# Side-chain swaps in a nanobody directed at a bacterial monooxygenase

A tyrosine on one helix of the target, a bacterial monooxygenase, marked the site, offering both an aromatic ring and a hydroxyl group. A 119-residue nanobody was modelled against this helix and the neighbouring strands and loops. All structures and effects on binding described here were computational judgements drawn from predicted complexes, and none was measured.

Target sequence: MILISMIQNPPESAKEMVKRSMQMPRLPEFIKTRGPYVASVVGEGIKTLTVYDFEDSKYGEAMKHIGKSLGAFHEVPGFTYSIGVWFRAKDAYEAFGVI

Starting nanobody: QVQLVESGGGLVQPGGSLRLSCAASGSTSSIFDMGWYRQAPGEQRESVASMFDNGYANYADSVKGRFTISRDNAKNTVALQMNSLKPEDTAVYYCHAYVHSRGRLPPYWGQGTQVTVSS

The two are predicted to dock like this:
């Protein structure tokens, strides 16, 4: 399963976000991560993208750990997040019927 | 805020079937995942099945091929069709929802519904 999280914060909270990120525990080995990748977007603030890759059958355990990590930023002013499931291009194109 | 209301639990013989249903109300447009966890006495709560807002479903290995999760977008409901039930499926089943949030990622939980598989 591929989950992609996008977190967002205003520039004013960047130091607090960094401070809290340093206190986060490491994710278990079964959750393969890529990133985080950071961009500053004018009018939107700081965006941070993380890719999580883990076996579908471990979804419940994975969400417990990912949810705990996002909980580290609880109450940071202007912090928001979204999570979605993504597919590798081959798997998606087969499901769409274009290959 | 999201509220979850469950139904459909009960007592069934091994090999039987049950259908669980969960209705969501409130800020339902923020829900990105809905599904089912279960907890047997003395056990930790474990994921059973879930469905993302794009229709992607995932299952625990122990229920694959026996359970089917489905969603009615018009009614904001999720259902779990449980076939070929075994005594080890005996648990309290909880509906859950994960939402996009400005501050928290705790799942919303239903009240739980008992499923008992016994001869």
């Amino acid at each position: 399963m591929i989950l992609i999280s996008m977190i967002q914060n205003p520039p004013e909270s960047a130091k607090e976000m960094v401070k809290r990120s340093m206190q986060m525990p490491r994710l278990p080995e079964f959750i393969k991560t890529r990133g985080p990748y950071v961009a500053s977007v004018v009018g939107e603030g700081i965006k941070t993208l993380t890719v999580y890759d883990f076996e579908d059958s471990k979804y419940g355990e994975a969400m417990k750990h990912i949810g705990k990590s996002l909980g580290a930023f609880h109450e940071v002013p202007g912090f928001t997040y979204s999570i979605g499931v993504w597919f590798r291009a081959k798997d998606a194109y087969e499901a769409f019927g274009v290959i | 805020q999201v509220q979850l209301v469950e139904s459909g639990g009960g007592l069934v013989q091994p090999g039987g079937s049950l259908r669980l249903s969960c209705a969501a109300s409130g800020s339902t447009s923020s829900i990105f995942d809905m599904g089912w966890y279960r907890q047997a006495p003395g056990e930790q709560r474990e994921s059973v099945a879930s469905m993302f807002d794009n229709g992607y479903a995932n299952y625990a290995d122990s229920v694959k091929g026996r359970f089917t999760i489905s969603r009615d977008n018009a009614k904001n409901t999720v259902a779990l069709q449980m076939n070929s039930l075994k005594p080890e499926d005996t648990a309290v089943y909880y509906c859950h929802a994960y939402v996009h949030s400005r501050g928290r990622l705790p799942p919303y939980w239903g009240q739980g519904t008992q499923v008992t598989v016994s001869s």

Residues were numbered sequentially along each chain rather than by an antibody convention. Every swap was made in the binder, and each variant was built on and compared with the incumbent, the best design up to that point.

## The helix face and the adjoining strands

The first variant was F32I+D33L, in CDR1. Binder F32 had packed against target M63 and I83, while D33 had lain against the helix tyrosine, target Y59, and hydrogen-bonded to it. Predicted binding was weaker, and no reliable pose emerged. Losing the aromatic ring, the polar contact or both may have been responsible.

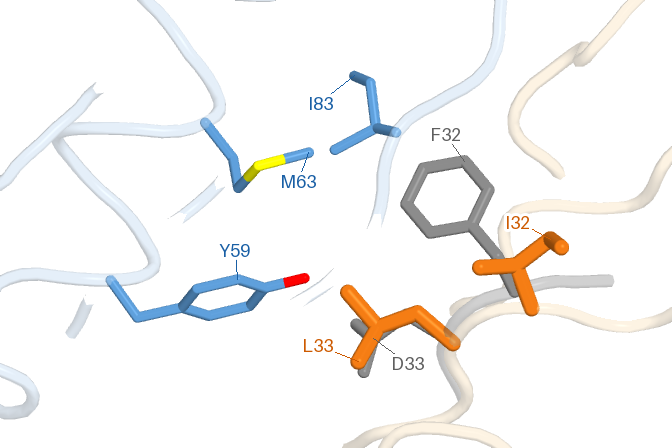
F32I+D33L laid onto the earlier pose, with old side chains in gray, new ones in orange and target Y59, M63 and I83 in blue. These views use one predicted model apiece and draw its polar contacts as dashes; some don't hold up in repeat predictions, and the text doesn't count them.

Y59L changed the binder's own Y59, a CDR2 residue that only grazed target S57. The swap was predicted to be harmful, and the nanobody could not be placed with confidence. So marginal a contact did not explain the result; the tyrosine may instead have supported the binder's own structure.

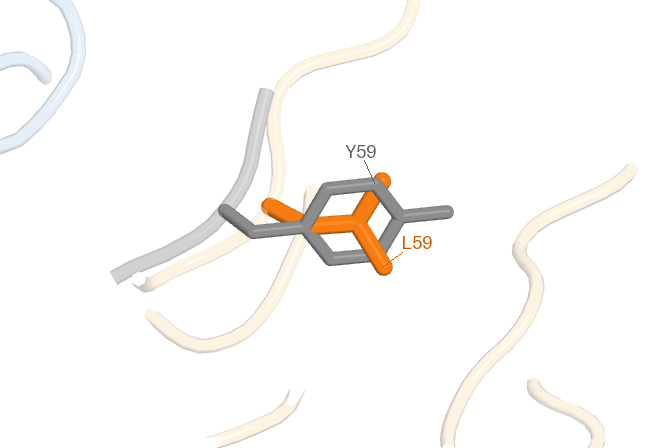
Binder swap Y59L, with no target residue near enough to be drawn.

Y56F removed a hydroxyl from CDR2, where the tyrosine had contacted target M1, V85 and F87 and hydrogen-bonded to target D56. This variant was predicted to bind more tightly and became the incumbent. The phenylalanine lay against target F87 and F96, suggesting that a wholly nonpolar ring suited this aromatic patch well enough to outweigh the lost hydrogen bond.

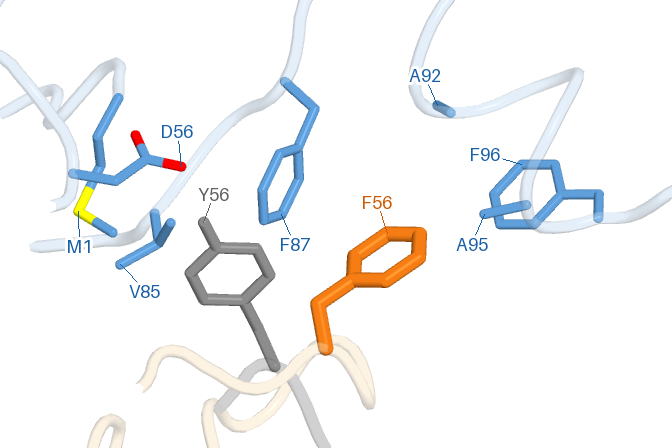
Y56F among target M1, D56, V85, F87, A92, A95 and F96.

D33R+Y98F+R102D reversed two charges and removed another hydroxyl. Binder D33 had bonded to target Y59, and in CDR3, Y98 had rested on target M63 and R102 on target T80. Predicted binding was much weaker, with no dependable pose. A long, cationic arginine may have fitted poorly against the helix, although the three swaps could not be separated.

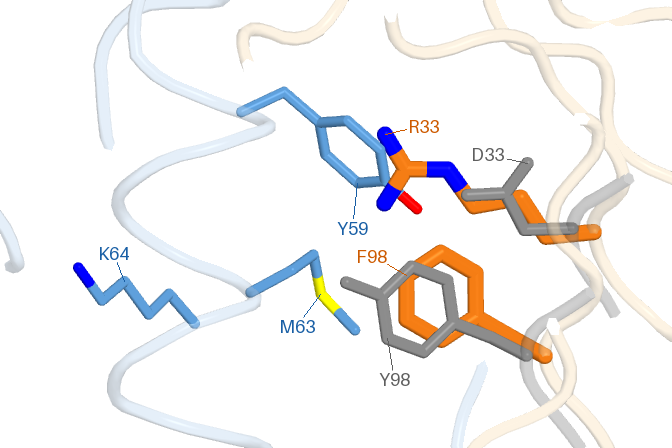
Y98F and D33R laid onto the earlier pose, near target Y59, M63 and K64.

## The CDR2 flank and the CDR3 tip

In N58M+G103D, the CDR2 asparagine had touched target M1 and hydrogen-bonded to the backbone of target D56, whereas the CDR3 glycine had made no lasting contact. The pair was predicted to be very harmful and left the pose uncertain. Glycine permits backbone angles that other residues disfavor, so its replacement may have strained the loop as it then stood.

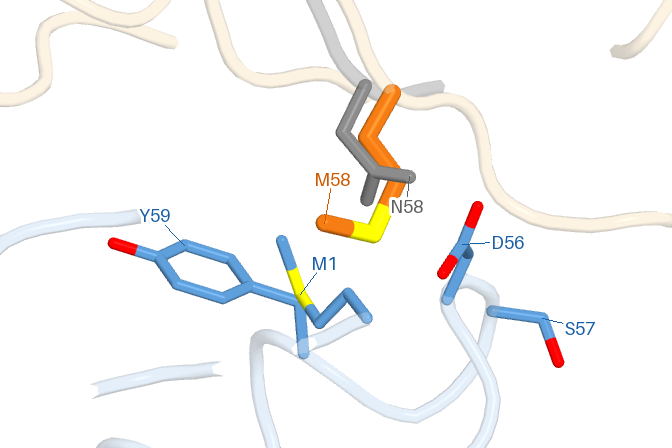
N58M beside target M1, D56, S57 and Y59.

N58M+G103D+P106K combined the same two swaps with replacement of a CDR3 proline that had no stable contact with the target. Predicted binding was stronger, and all three swaps passed into the new incumbent. Binder M58 spread across target M1, D56 and Y59. D103 settled against target H74 and F79, hydrogen-bonding to H74 and to the backbone of target E75. Binder V99 and S101 gave up their backbone bonds to target Y81, while H100 gained a hydrogen bond to it.

Only P106K distinguished this variant from the preceding one, yet K106 made no steady contact either. Its effect was therefore probably indirect: removing the rigid proline may have let CDR3 rearrange to accommodate the aspartate.

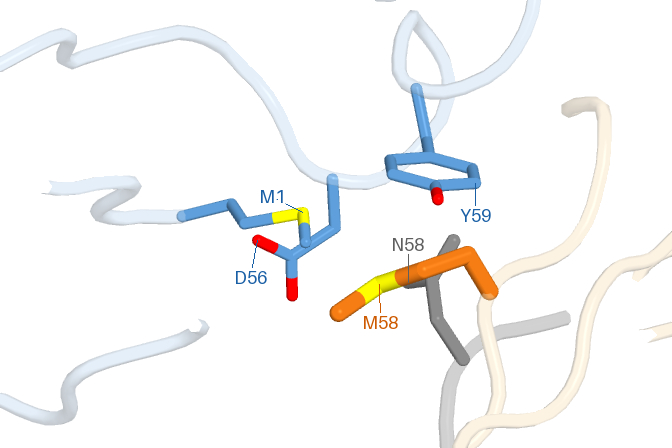
N58M with target M1, D56 and Y59.

D33F+S50L+R102T altered all three CDRs. Binder D33 and S50 had both sat against target Y59, and R102 by then hydrogen-bonded to the backbone of target F79. The variant was predicted to bind much more weakly and had no convincing pose. Enlarging two side chains beside the same tyrosine may have crowded it, and the loss of the arginine could also have contributed.

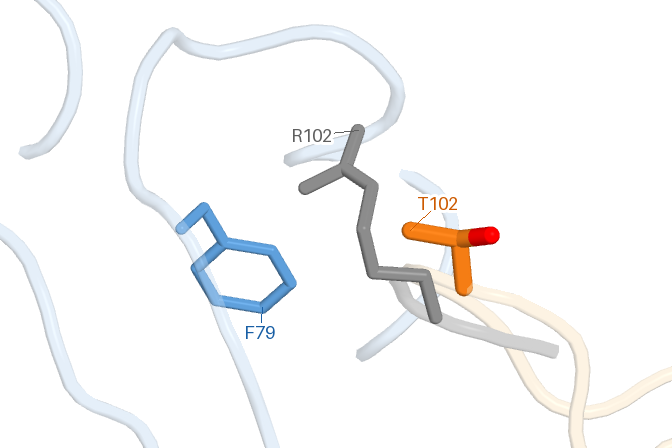
R102T near target F79.

D33I+R104W replaced the aspartate bonded to target Y59 and an arginine that lay against target H74, with its backbone bonded to target Y81. Together the swaps were predicted to be harmless, with about the same binding, and the incumbent was retained. I33 packed against target Y59 and M63, while W104 contacted target G71 and H74 and kept the backbone bond. Binder F52 and F56 also gained nonpolar contacts. The hydrogen bond from position 33 thus appeared dispensable here, perhaps because added packing compensated for it.

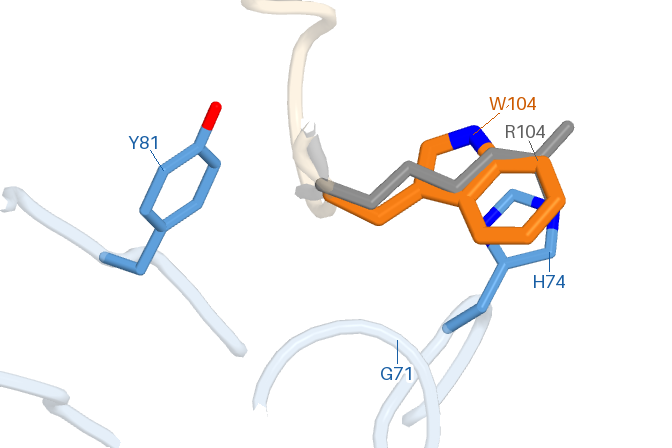
R104W with target G71, H74 and Y81.

## CDR3 between the helix and the strand edge

The next variant, D33L+Y98L+S101R, changed the binder's contacts with target Y59 and M63, along with a serine that merely brushed target Y81. Predicted binding was far weaker. L98 still reached M63 and R101 formed a backbone bond to Y81, but L33 held no steady contact. Binder F52 also came away from target Y59, although S50 gained a hydrogen bond to it. Poorer packing around that tyrosine was a plausible cause; leucine did not reproduce the contacts that isoleucine had made at position 33.

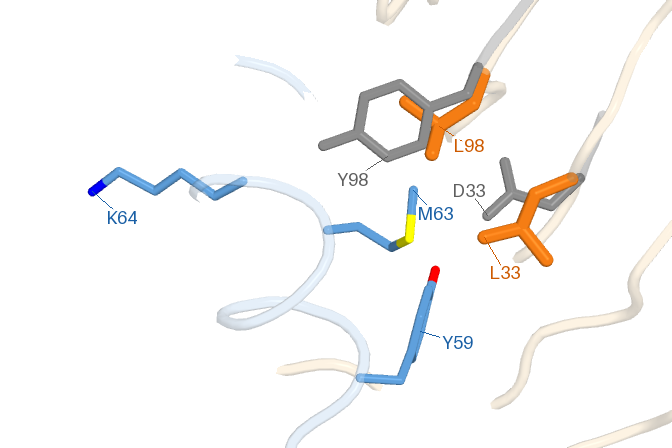
Y98L and D33L near target Y59, M63 and K64.

Y98L+L105I exchanged the tyrosine on target M63 and a leucine that packed against target Y81 and I83 while bonding to Y81 through its backbone. The combination was predicted to be strongly harmful, and no pose could be trusted. Other Y98L variants so far had kept a pose, which cast some suspicion on isoleucine, whose branch close to the backbone might have disturbed the fit along the strand.

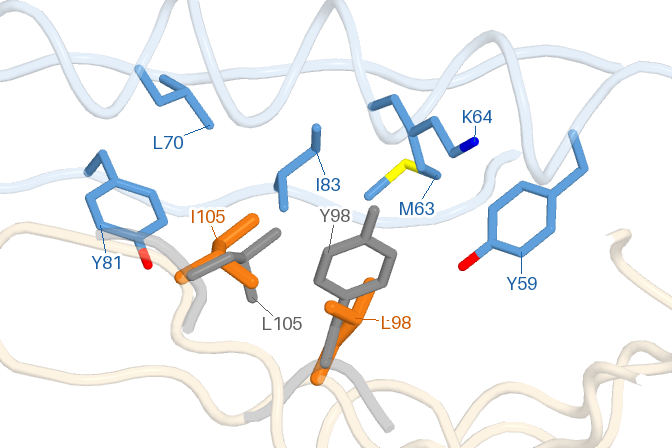
L105I and Y98L with target Y59, M63, K64, L70, Y81 and I83.

Y98L+R102G+D103S shortened three CDR3 side chains. Y98 had touched target M63, R102 had bonded to the backbone of target F79, and D103 had engaged target H74, E75 and F79. This variant was predicted to bind more weakly. L98 remained on M63, and G102 only skimmed target Y81. S103 touched F79 and bonded to the H74 backbone but lost the bond to E75. A new bond from binder N54 to the backbone of target V85 apparently did not make up for the thinner CDR3 contacts.

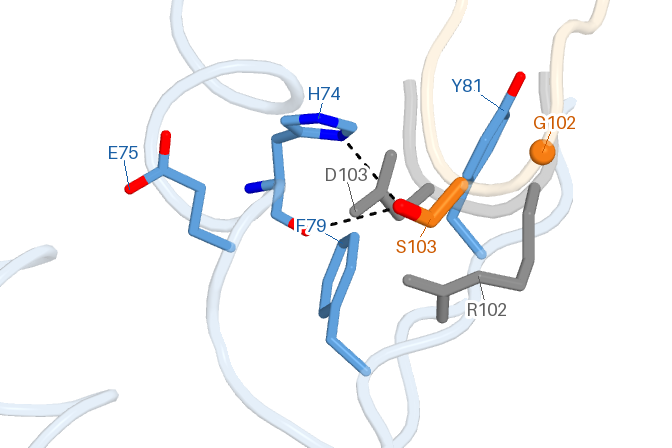
D103S and R102G beside target H74, E75, F79 and Y81.

D33H+R102V+D103S changed the same two loop-tip residues together with the aspartate on target Y59. Predicted binding was much weaker. H33 scarcely reached Y59, and V102 scarcely reached target Y81. S103 kept a hydrogen bond to target H74 and contact with target F79, but again missed the E75 backbone. The design may have suffered from loosening at the helix and the loop simultaneously.

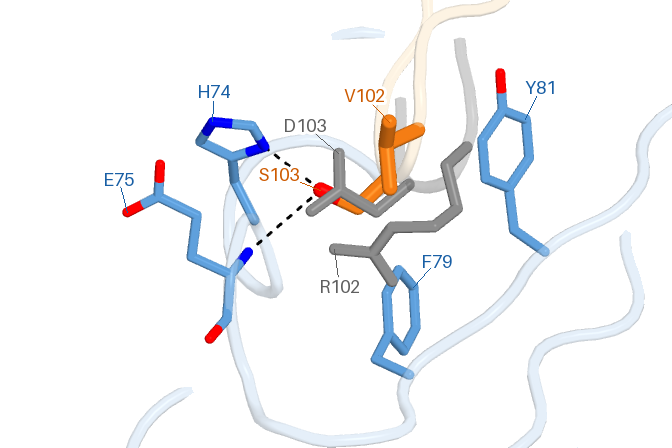
D103S and R102V with target H74, E75, F79 and Y81.

Y98G+R102G+D103G removed the side chains that had met target M63 and the target loop from H74 to F79. The swaps were predicted to be very harmful. G98 had no lasting contact, and the other two glycines made only glancing ones. Beyond the lost packing and hydrogen bonds, the added flexibility probably made CDR3 more costly to order.

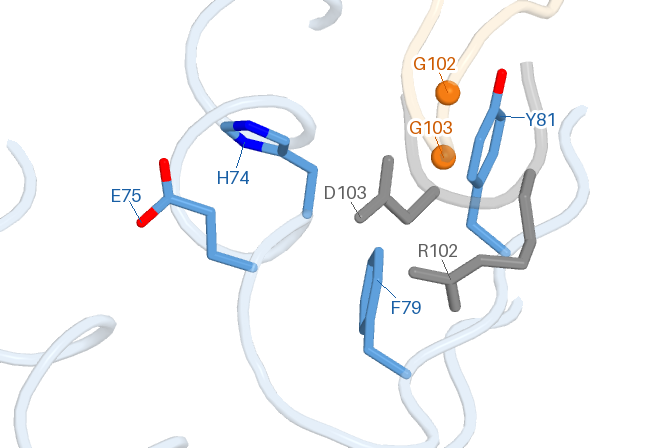
D103G and R102G near target H74, E75, F79 and Y81.

Y59M+L105S paired a swap at binder Y59, which hardly touched target S57, with one at the leucine on target Y81 and I83. The variant was predicted to bind far more weakly and lacked a credible pose. Serine was probably too small and polar to cover that surface, but the earlier Y59L result suggested that losing the binder's tyrosine could have mattered as well.

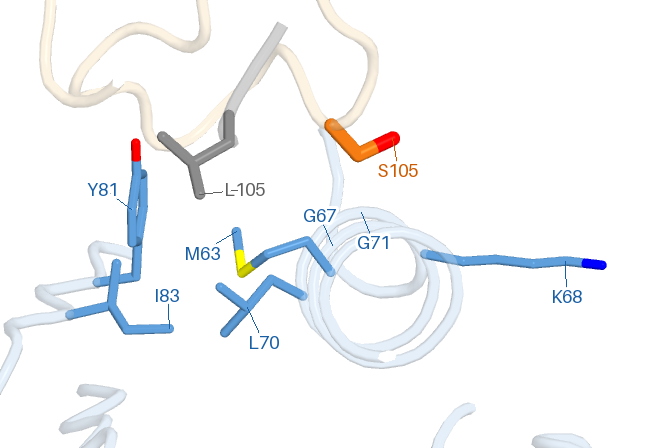
L105S laid onto the earlier pose, with target M63, L70, Y81 and I83 among the surrounding residues.

In S50L+F52I+L105R, the serine had touched target Y59, the phenylalanine had spanned target M1, Y59 and V85, and the leucine had lain on target Y81 and I83. Predicted binding was much weaker, and the placement became unreliable. Reshaping the packing around Y59 and bringing a charge onto a nonpolar surface were both plausible causes.

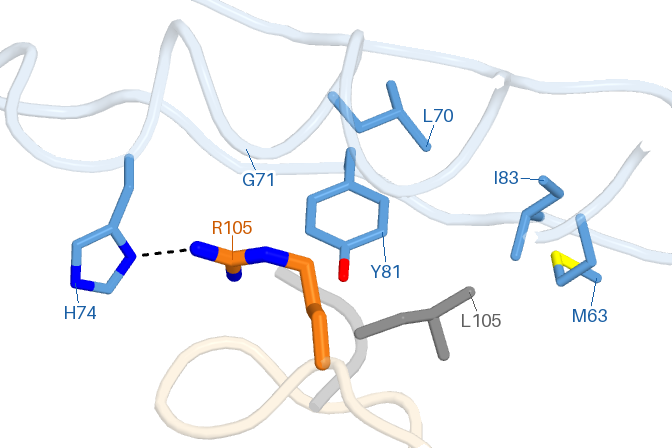
L105R with target M63, L70, G71, H74, Y81 and I83.

## The aromatic patch and the nonpolar core

N54F+R102G replaced a CDR2 asparagine at the fringe of target F87 and the arginine bonded to the backbone of target F79. The variant was predicted to bind much more tightly, and both swaps entered the incumbent. F54 packed against target F87, A95 and F96, and binder F56 gained contact with target D56, whereas G102 only grazed target Y81. Burial of a second ring in the aromatic patch was the likeliest explanation, although neither swap was tested alone.

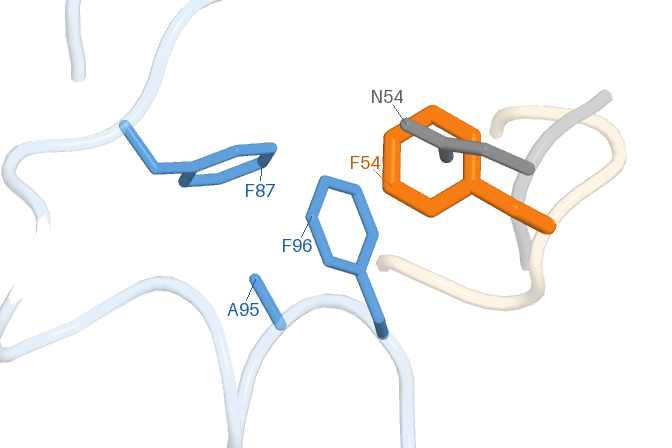
N54F against target F87, A95 and F96.

F32K+L105Y changed the binder ring that covered target M63, I83 and G84 and the leucine beside target Y81. These swaps were predicted to be strongly harmful, and no well-defined pose remained. Lysine would have brought a charge to a hydrophobic surface, and tyrosine may have been too bulky for the leucine's space.

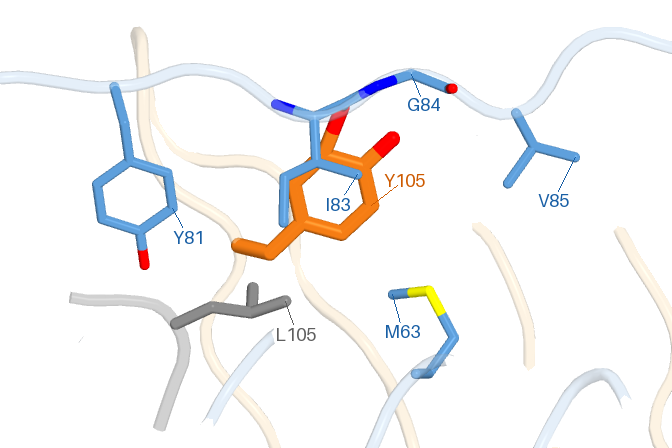
L105Y among target M63, Y81, I83, G84 and V85.

F56I+L105R replaced the phenylalanine then resting on target D56, F87 and A95, together with the leucine on target Y81. Predicted binding was far weaker, with the pose again in doubt. Isoleucine lacked a flat face to present to F87, and arginine may have been hard to bury beside the strand. Either could have accounted for the loss.

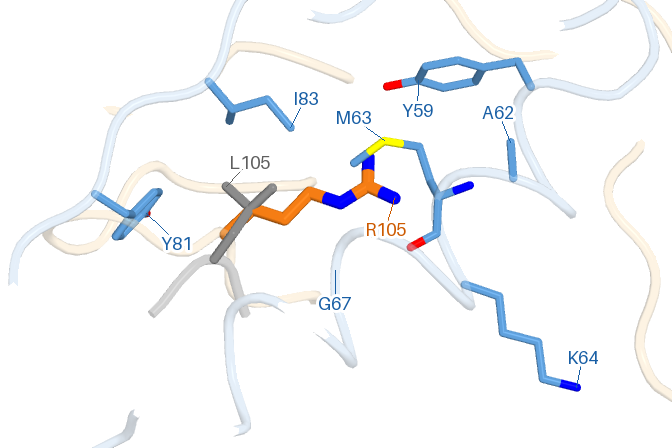
L105R laid onto the earlier pose, near target Y59, M63, K64, Y81 and I83.

F32I+F54N+D103S touched three separate regions. Binder F32 had covered target M63, I83 and G84, F54 had lain on target F87, A95 and F96, and D103 had engaged target H74, E75 and F79. The variant was predicted to bind much more weakly and could not be positioned reliably. Removing two rings while shortening the aspartate probably gave up too much contact at once.

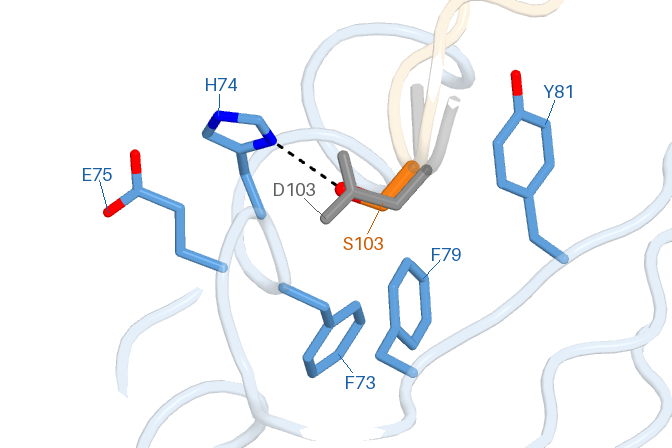
D103S with target F73, H74, E75, F79 and Y81.

## The interface as a whole

The best design carried N54F+Y56F+N58M+R102G+G103D+P106K. Its interface was modelled with confidence, and its predicted binding was far stronger than that of the starting nanobody.

Final nanobody: QVQLVESGGGLVQPGGSLRLSCAASGSTSSIFDMGWYRQAPGEQRESVASMFDFGFAMYADSVKGRFTISRDNAKNTVALQMNSLKPEDTAVYYCHAYVHSGDRLKPYWGQGTQVTVSS

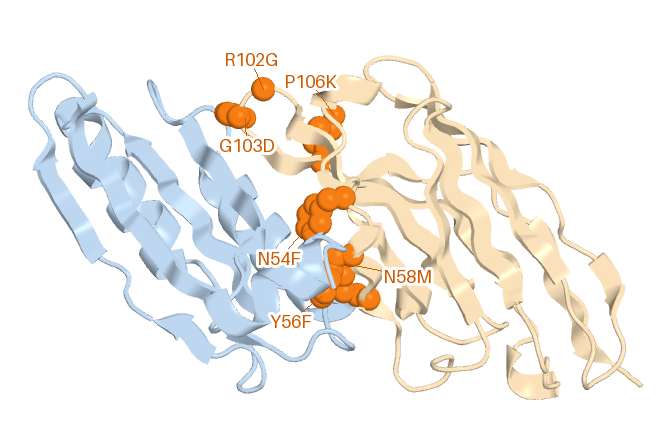
The whole final complex, with the target in pale blue, the binder in pale orange and the side chains that differ from the start as orange spheres.

The predictions favored a largely nonpolar, aromatic binder surface. Phenylalanines at binder positions 54 and 56 suited the patch formed by target F87, A95 and F96. Around target Y59, the preferred arrangement was F52, M58, a small residue at 50 and aspartate at 33, where isoleucine was tolerated alongside R104W. Binder F32 and Y98 covered target M63, with F32 also reaching target I83.

In CDR3, the predictions favored leucine at 105 and backbone hydrogen bonds from positions 104 and 105 to target Y81. Aspartate at 103 suited target H74 and the E75 backbone, with lysine in place of proline at 106. Position 102 needed no side chain in the best design.

The changes to avoid were loss of the rings at binder positions 32, 52, 54, 56 and 98, added bulk at 50, any of the tested replacements for L105, and G103D+N58M with P106 left in place. Most of these cautions rested on combined swaps, so individual blame remained uncertain. The binder's own Y59 was also best retained, since even with little target contact, replacing it with leucine alone weakened predicted binding.